The target is the bacterial protein IacB: MTTTQSAVPPNPTPAAGQPSTGPLRTLFCIGVTQDFFAADDALRATVAAAILPAFDRLGERFGVHVLGTLDDDQLMVGATTAWPWTSYILADVPDLQTASAVCGIVRDTPVGDSRLWRYLRIEARVGRPLFFGTN

The starting binder is a nanobody: EVQLVESGGGLVQPGGSLRLSCAASGFTFSRSFMGWFRQAPGQEREFVAAITLNGGETDYSDSAEGRFTISRDNAKNTVYLQMNSLKPEDTGVYFCARYPHTLSNLLDRVWGQGTQVTVSS

Computed backbone of the complex, before any changes:
Amino acid sequence: MTTTQSAVPPNPTPAAGQPSTGPLRTLFCIGVTQDFFAADDALRATVAAAILPAFDRLGERFGVHVLGTLDDDQLMVGATTAWPWTSYILADVPDLQTASAVCGIVRDTPVGDSRLWRYLRIEARVGRPLFFGTN
Amino acid sequence: EVQLVESGGGLVQPGGSLRLSCAASGFTFSRSFMGWFRQAPGQEREFVAAITLNGGETDYSDSAEGRFTISRDNAKNTVYLQMNSLKPEDTGVYFCARYPHTLSNLLDRVWGQGTQVTVSS
């Protein structure tokens, strides 16, 4: 028996406080920091070179299933929001610990005498598949 | 070709004001983040201010906060830096920059030629 009358998209209940045991649809949002904007060209090149291996092979390393990626380098249409996220990874992740571990990449990746988190921010938006636009 | 041309620098006494301008061409200005940096002799360029593509968000270094204001006019393809309460430590060459805003173009930052600001009595 479902907690709703039909395939209605509103939040199933509640199992409030219970984490889902199935895959979690997650959007990882990535942007550069003020320290990256302020960095000299040599440091910027070092940061850029660190990003690819830091986020490579997410499936093998974390057990996520990447559904797609986006870098919004062509055109923004509509209203821009606060400090911009500019790059995105859409994935199904097995649990919240995995989403947190992927966000932890920026803490765990050395760059010079610092870590990637100084130059790159990431957050996870964890939810459910959208109920429309899927076909 | 991308070009950024700064103007408005000069000699000013401590406590004075200057307004810098940066005329941009060769790219879609309204779709670029813009910023100002400065460089004192013998030092690396340091961040001063940045502004998002629609002007909705600005960011400042600690030394600029409260004294400097970045703004833009997308109809004129121009970014400005209003500098008030100038101090001798603000002396340097001020550079306009086009910021990369995405990871695909992370290394594409473009600099202007710079305009000299000298603050001394």

The site on IacB has a helical side, where Q34, F36, F37 and A48 lie among charged residues such as D41 and R44, and a strand-and-loop side running from D71 through M76 and W83 to S87. The nanobody's CDR3 spans both, its CDR1 and CDR2 face the loop, and its framework rests on the helical side. Numbering is sequential along each chain and follows no antibody scheme.

All structures and outcomes here are computed predictions, with no binding measured. Each variant changes the binder and is compared with the parent, the best design up to that point.

## Variant 1: Y99→F

Y99→F, in CDR3, scores below the parent. The tyrosine lies against target F37, and phenylalanine keeps the ring while dropping the hydroxyl. The variant cannot be placed reliably on IacB, so contacts do not explain the cost.

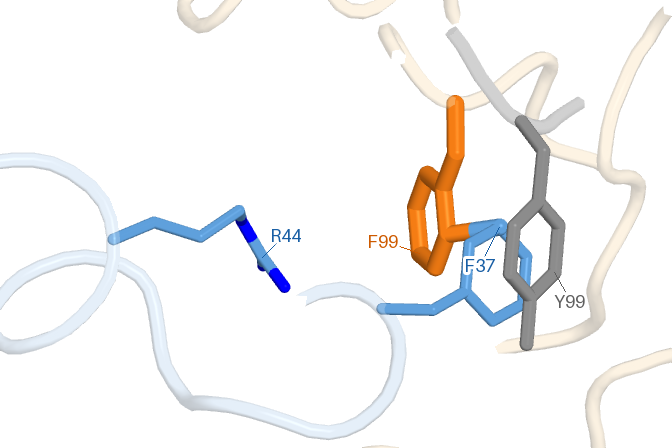
Y99→F near target F37 and R44, with the old side chain gray, the new one orange and target residues blue. Throughout, dashed lines are the polar contacts of just the one model drawn; the discussion ignores those that don't recur across predictions.

## Variant 2: P100→V and T102→Y

Together, P100→V and T102→Y in CDR3 score far below the parent. P100 only grazes target F37 and R44, while T102 sits against the target's acidic D71, D72 and D73. No dependable pose emerges. Losing proline may loosen the loop, or tyrosine may crowd the aspartates, but the effects cannot be separated.

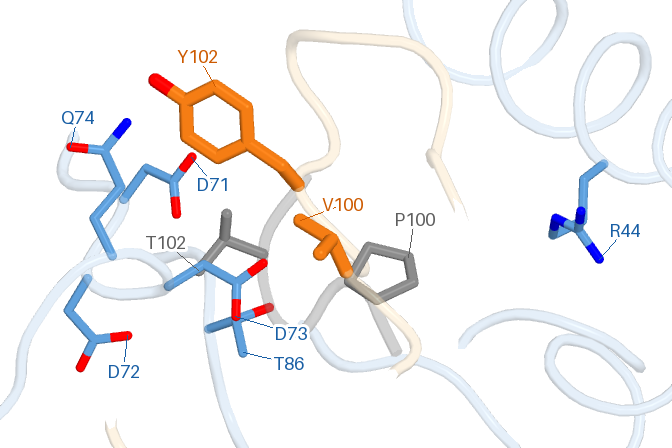
P100→V and T102→Y, with target R44, D71 to Q74 and T86.

## Variant 3: D59→L

With D59→L in CDR2, the design scores below the parent. The aspartate makes only marginal contact with target Q34 and W83, and the variant's placement is uncertain. A polar group may suit this spot better than a hydrocarbon.

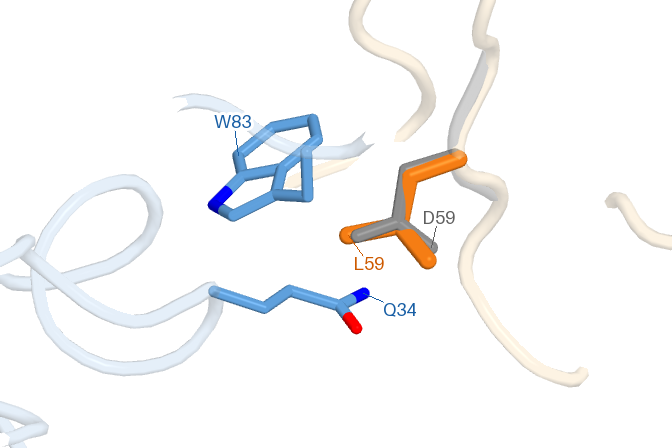
D59→L beside target Q34 and W83, with the variant laid onto the parent's pose.

## Variant 4: Y99→L

Y99→L scores above the parent and is carried forward. Leucine keeps the contact with target F37. Binder A50 now reaches that ring too, binder L103 meets target I30, and binder E44 is no longer near the like-charged target D40. A branched aliphatic side chain may let the surfaces settle together better than either aromatic ring does.

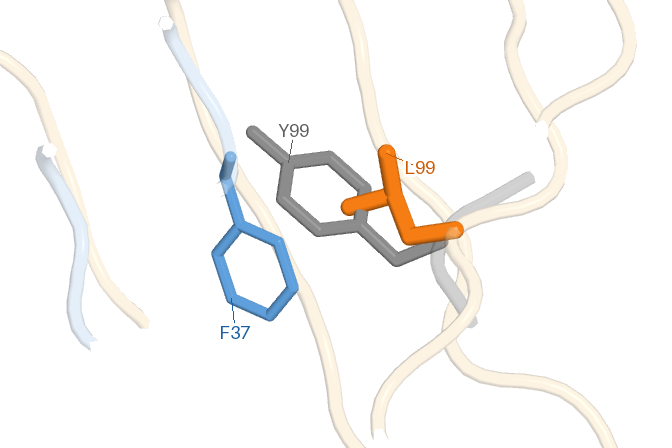
Y99→L against target F37.

## Variant 5: A50→V and D59→S

The CDR2 pair A50→V and D59→S scores below the parent. In that parent, A50 touches target F37, and D59 hydrogen-bonds to target Q34 while resting on W83. The variant adopts a different pose, with V50 on target A45 and S59 just brushing target T46. Either the added bulk or the lost hydrogen bond could drive the shift.

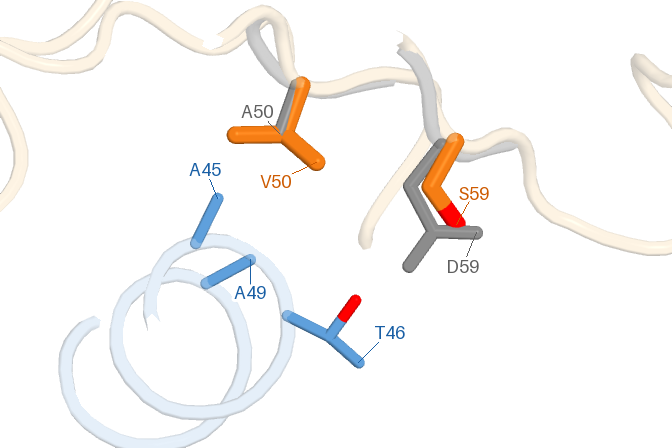
A50→V and D59→S near target A45, T46 and A49, with the parent laid onto the new pose.

## Variant 6: P100→I

P100→I scores far below the parent. Both residues touch target F36 and F37 only lightly. Elsewhere, binder F33 and A50 leave target F37, binder R109 loses its salt bridge to target D41, and binder E44 again approaches target D40. Proline restricts the backbone, so its likely role is to shape CDR3.

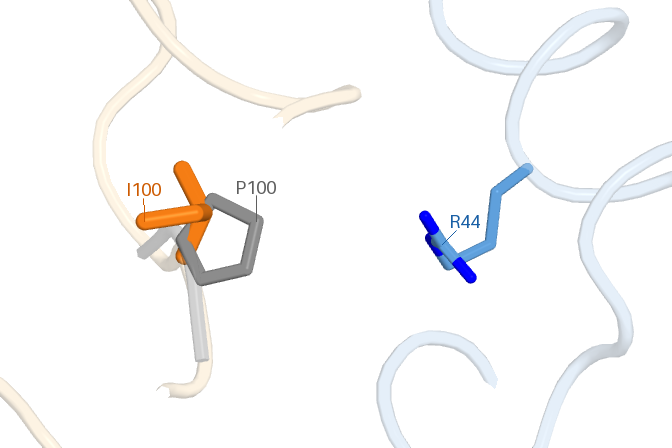
P100→I near target R44.

## Variant 7: F33→E

F33→E, in CDR1, puts the score far below the parent's. Phenylalanine contacts target F37 and W83, whereas glutamate retains only F37. The salt bridge from binder R109 and the backbone hydrogen bond between binder L106 and target R44 also disappear. A carboxylate probably pays a price for shedding water in these aromatic surroundings.

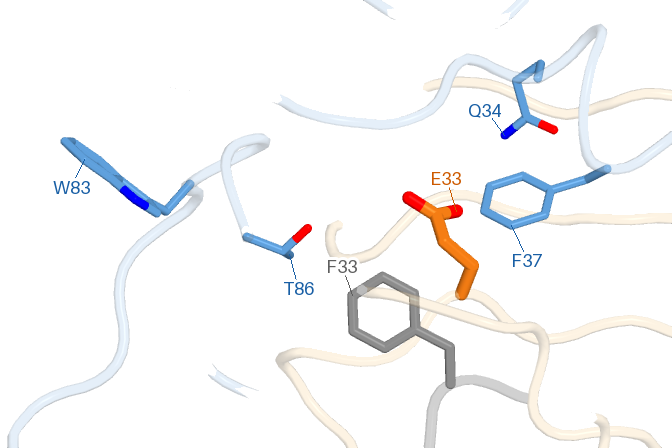
F33→E among target Q34, F37, W83 and T86.

## Variant 8: N105→E

The CDR3 change N105→E scores far below the parent. Asparagine hydrogen-bonds to target D73, and glutamate puts a negative charge beside that same carboxylate. Repulsion is the likely cause, and the effect spreads: binder F47 and A50 lose target F37, and binder T102 no longer packs against target D71.

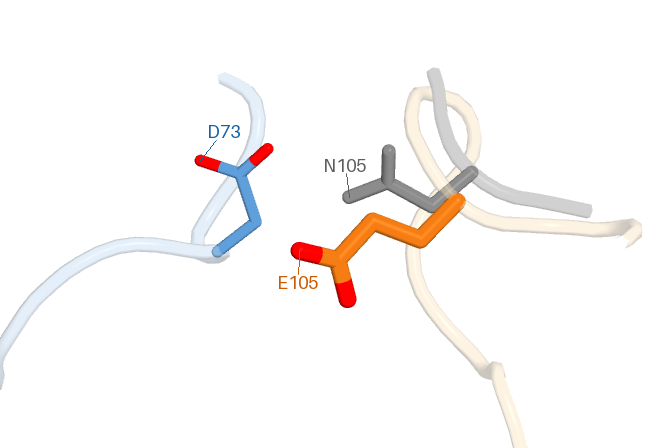
N105→E beside target D73.

## Variant 9: D59→R and L106→Q

Combining D59→R with L106→Q gives a score far below the parent's, and no trustworthy pose. Arginine reverses the charge facing target Q34 and W83. Glutamine puts a polar amide where the CDR3 leucine lay against the target's hydrophobic F36, A48 and I51. Either could be costly.

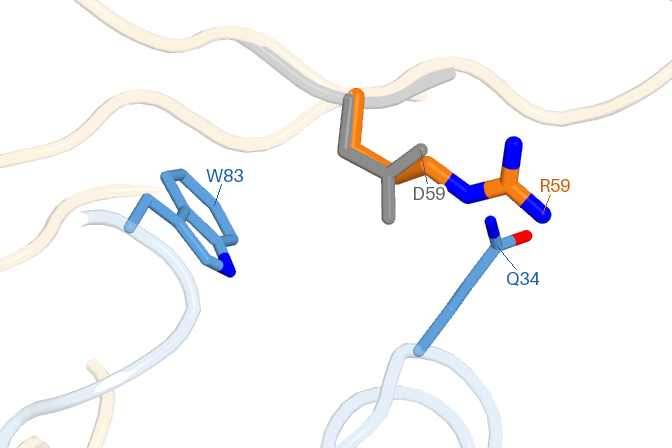
D59→R near target Q34 and W83, with the variant laid onto the parent's pose.

## Variant 10: L99→A

L99→A scores below the parent. Alanine still touches target F37, but a methyl group presumably covers less of the ring. Read alongside tyrosine and phenylalanine, this suggests that position 99 favors an intermediate size.

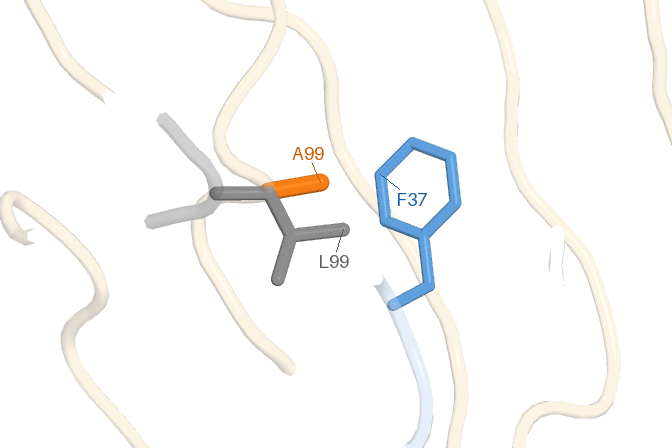
L99→A against target F37.

## Variant 11: E57→Y

E57→Y, in CDR2, scores about level with the parent, which stays in place. Glutamate lies along target T81 and W83, while tyrosine rests on target A82, and binder F33 loses target F37. The exchange seems roughly even, suggesting that the charge at 57 is dispensable.

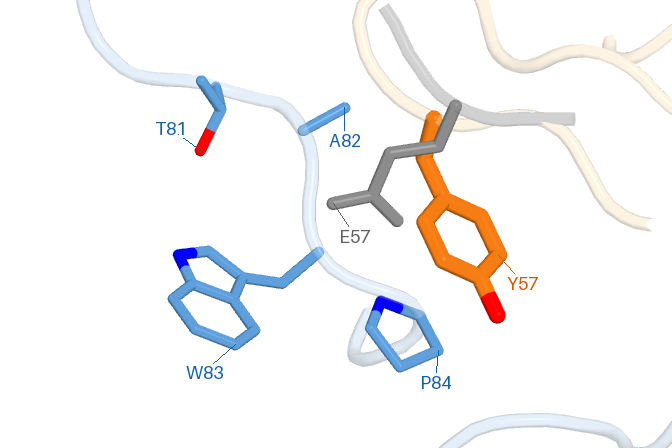
E57→Y beside target T81, A82, W83 and P84.

## Variant 12: E57→Y and D59→N

When E57→Y is paired with D59→N, the design scores far below the parent and has no reliable placement. Tyrosine alone makes little difference, which points to D59→N or to the combination. Asparagine is nearly the size of aspartate, so the carboxylate itself may matter next to target Q34.

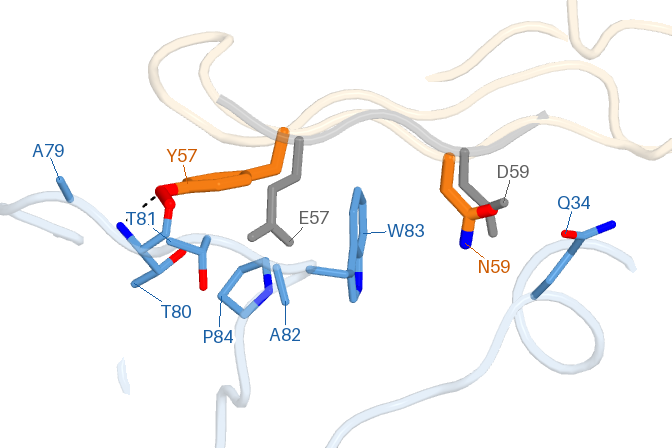
E57→Y and D59→N, with target Q34 and A79 to P84.

## Variant 13: T52→N and E57→A

T52→N and E57→A, both in CDR2, score above the parent and are kept. The new residues retain the old partners: target W83 for position 52, and target T81 and W83 for 57. Binder L53 gains target L75, while binder F33 loses target F37. These small shifts do not clearly explain the gain, and neither change can be credited alone.

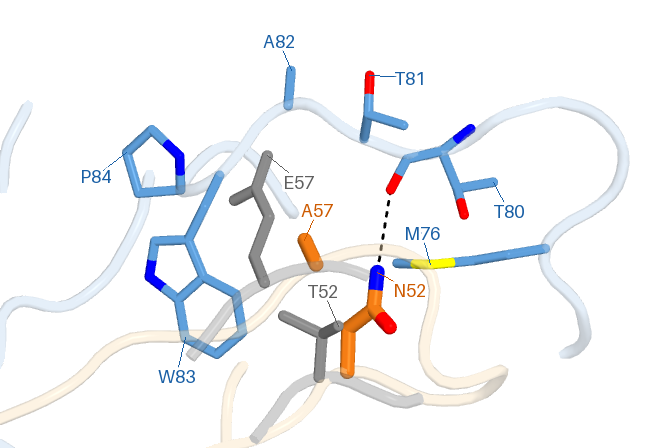
T52→N and E57→A, with target M76 and T80 to P84.

## Variant 14: L53→S and T102→S

L53→S in CDR2 and T102→S in CDR3 lift the score above the parent's, making this the new parent. Position 53 gives up its packing against target L75 and M76, keeping only a glancing contact with M76. Position 102 stops packing against target D71 and D73 but keeps its hydrogen bond to D71. Lost packing hardly explains a gain, though a smaller residue at either position might relieve crowding.

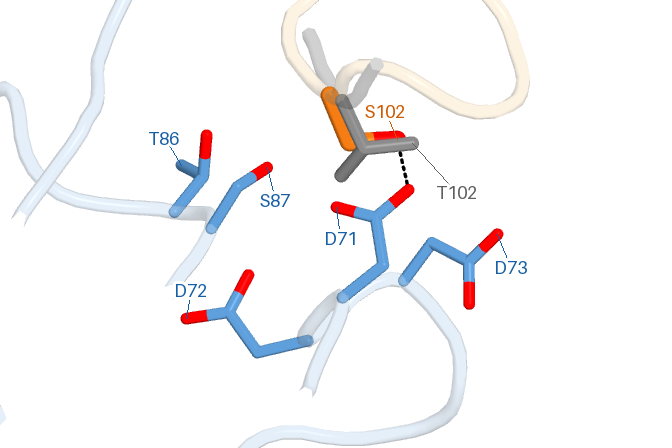
T102→S among target D71, D72, D73, T86 and S87.

## Variant 15: R31→K and A57→I

R31→K with A57→I scores below the parent. In CDR1, lysine still hydrogen-bonds to target Q74 but lacks arginine's bond to that residue's backbone. Isoleucine meets target T80 instead of T81 and W83. Binder F33 loses target M76 and W83, and binder A50 moves from target W83 to F37. The missing bond or the thinner cover on W83 could be responsible.

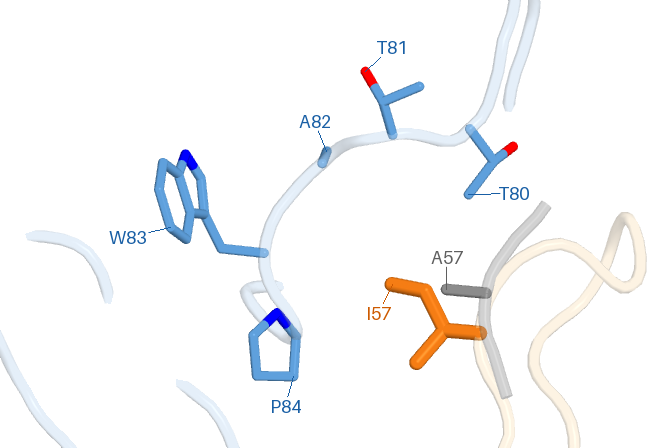
A57→I beside target T80 to P84.

## Variant 16: S53→T and L99→Q

The variant carrying S53→T and L99→Q scores far below the parent. Position 53 still skims target M76, and 99 still meets target F37. However, binder F47 leaves that ring, and hydrogen bonds vanish between binder N54 and target G78 and between binder Y60 and target Q34. A polar amide in leucine's place is a plausible cause, though it is not tested alone.

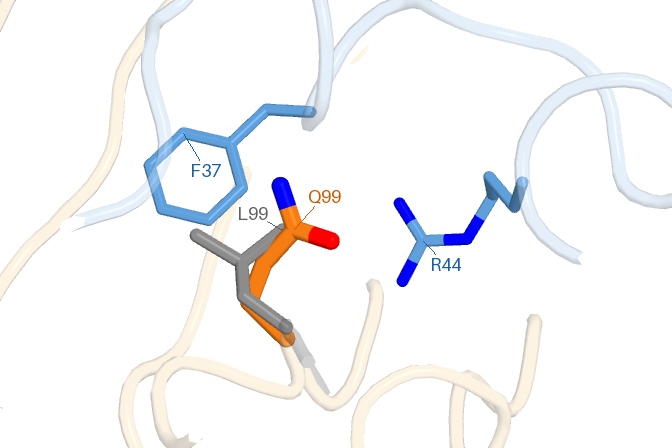
L99→Q near target F37 and R44.

## Variant 17: D59→H

D59→H scores far below the parent. Histidine keeps a hydrogen bond to target Q34 and contact with W83, but no longer packs against Q34, and the backbone of binder Y60 loses its bond to that glutamine. Hydrogen bonding alone seems insufficient at 59, where aspartate's compact shape and charge may both count.

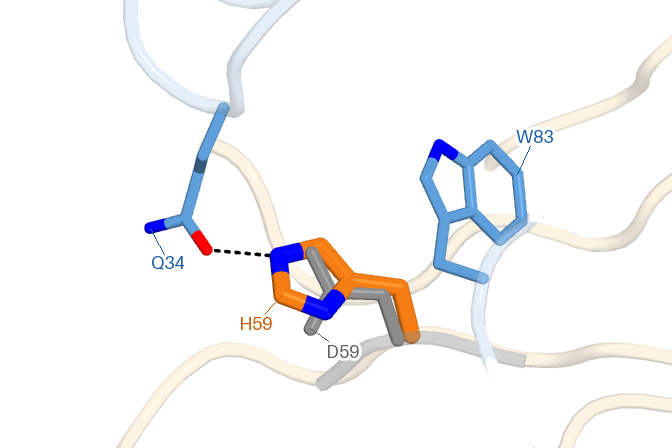
D59→H beside target Q34 and W83.

## Variant 18: N52→Q and S104→L

N52→Q and S104→L together score below the parent. The longer glutamine keeps target M76 but trades W83 for P84. In CDR3, serine's backbone and side-chain hydrogen bonds to target D71 give way to simple packing by leucine. Nearby, binder F33 shifts from target T86 to P84, and binder A57 loses target T81. Depriving D71 of polar partners is probably unfavorable, though either change may contribute.

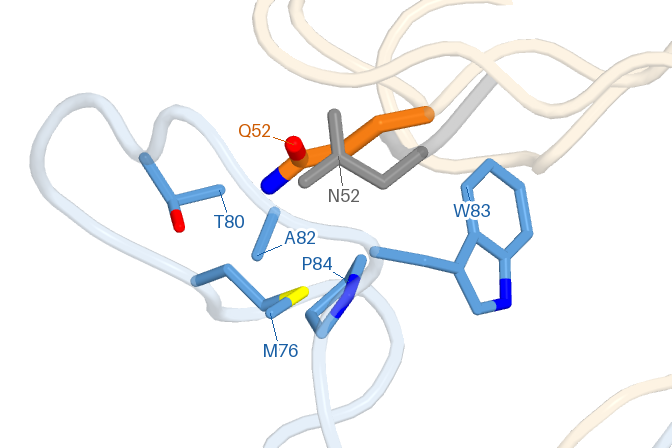
N52→Q among target M76, T80, A82, W83 and P84.

## The resulting design

Variant 14 is the best of the series and scores far above the start. It carries T52→N, L53→S, E57→A, Y99→L and T102→S.

Its sequence is: EVQLVESGGGLVQPGGSLRLSCAASGFTFSRSFMGWFRQAPGQEREFVAAINSNGGATDYSDSAEGRFTISRDNAKNTVYLQMNSLKPEDTGVYFCARLPHSLSNLLDRVWGQGTQVTVSS

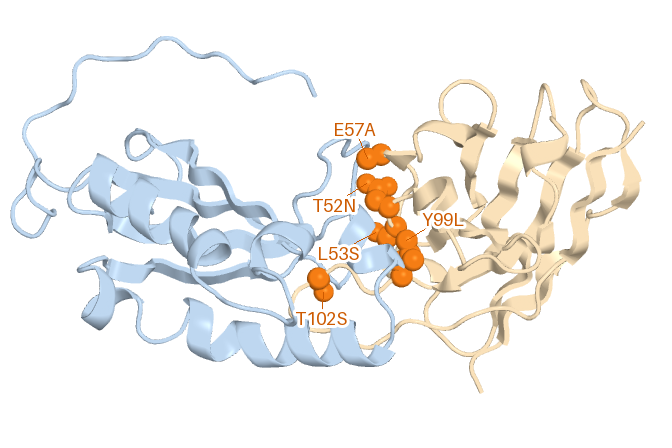
The whole final complex, with IacB pale blue, the binder pale orange and side chains that differ from the start as orange spheres.

On the helical side of IacB, the predictions favor hydrophobic side chains of matching size. Leucine is the preferred residue tried at binder position 99, joining framework F37 and F47 around the target's F37. Binder L106 covers target F36, A48 and I51, with binder L103 and L107 extending the hydrophobic contact. Binder R109 pairs with target D41, and binder P100 appears to hold CDR3 in shape.

Facing the target's acidic D71 to D73, the predictions favor small, neutral hydrogen-bonding residues: binder S102, S104 and N105. Around target M76 and W83, they favor aromatic binder F33 with the combination of N52 and A57. Binder R31 bonds to target Q74, position 53 can do without a large hydrophobe, and every variant that replaces binder D59, opposite target Q34, scores below its parent.

For predicted binding, the things to avoid are negative charge at binder positions 33 and 105, replacement of D59 or P100, and an aromatic or very small residue at 99. Bulk at 102 or 104 and polar residues at 99 or 106 also look unfavorable, though that evidence comes only from paired changes.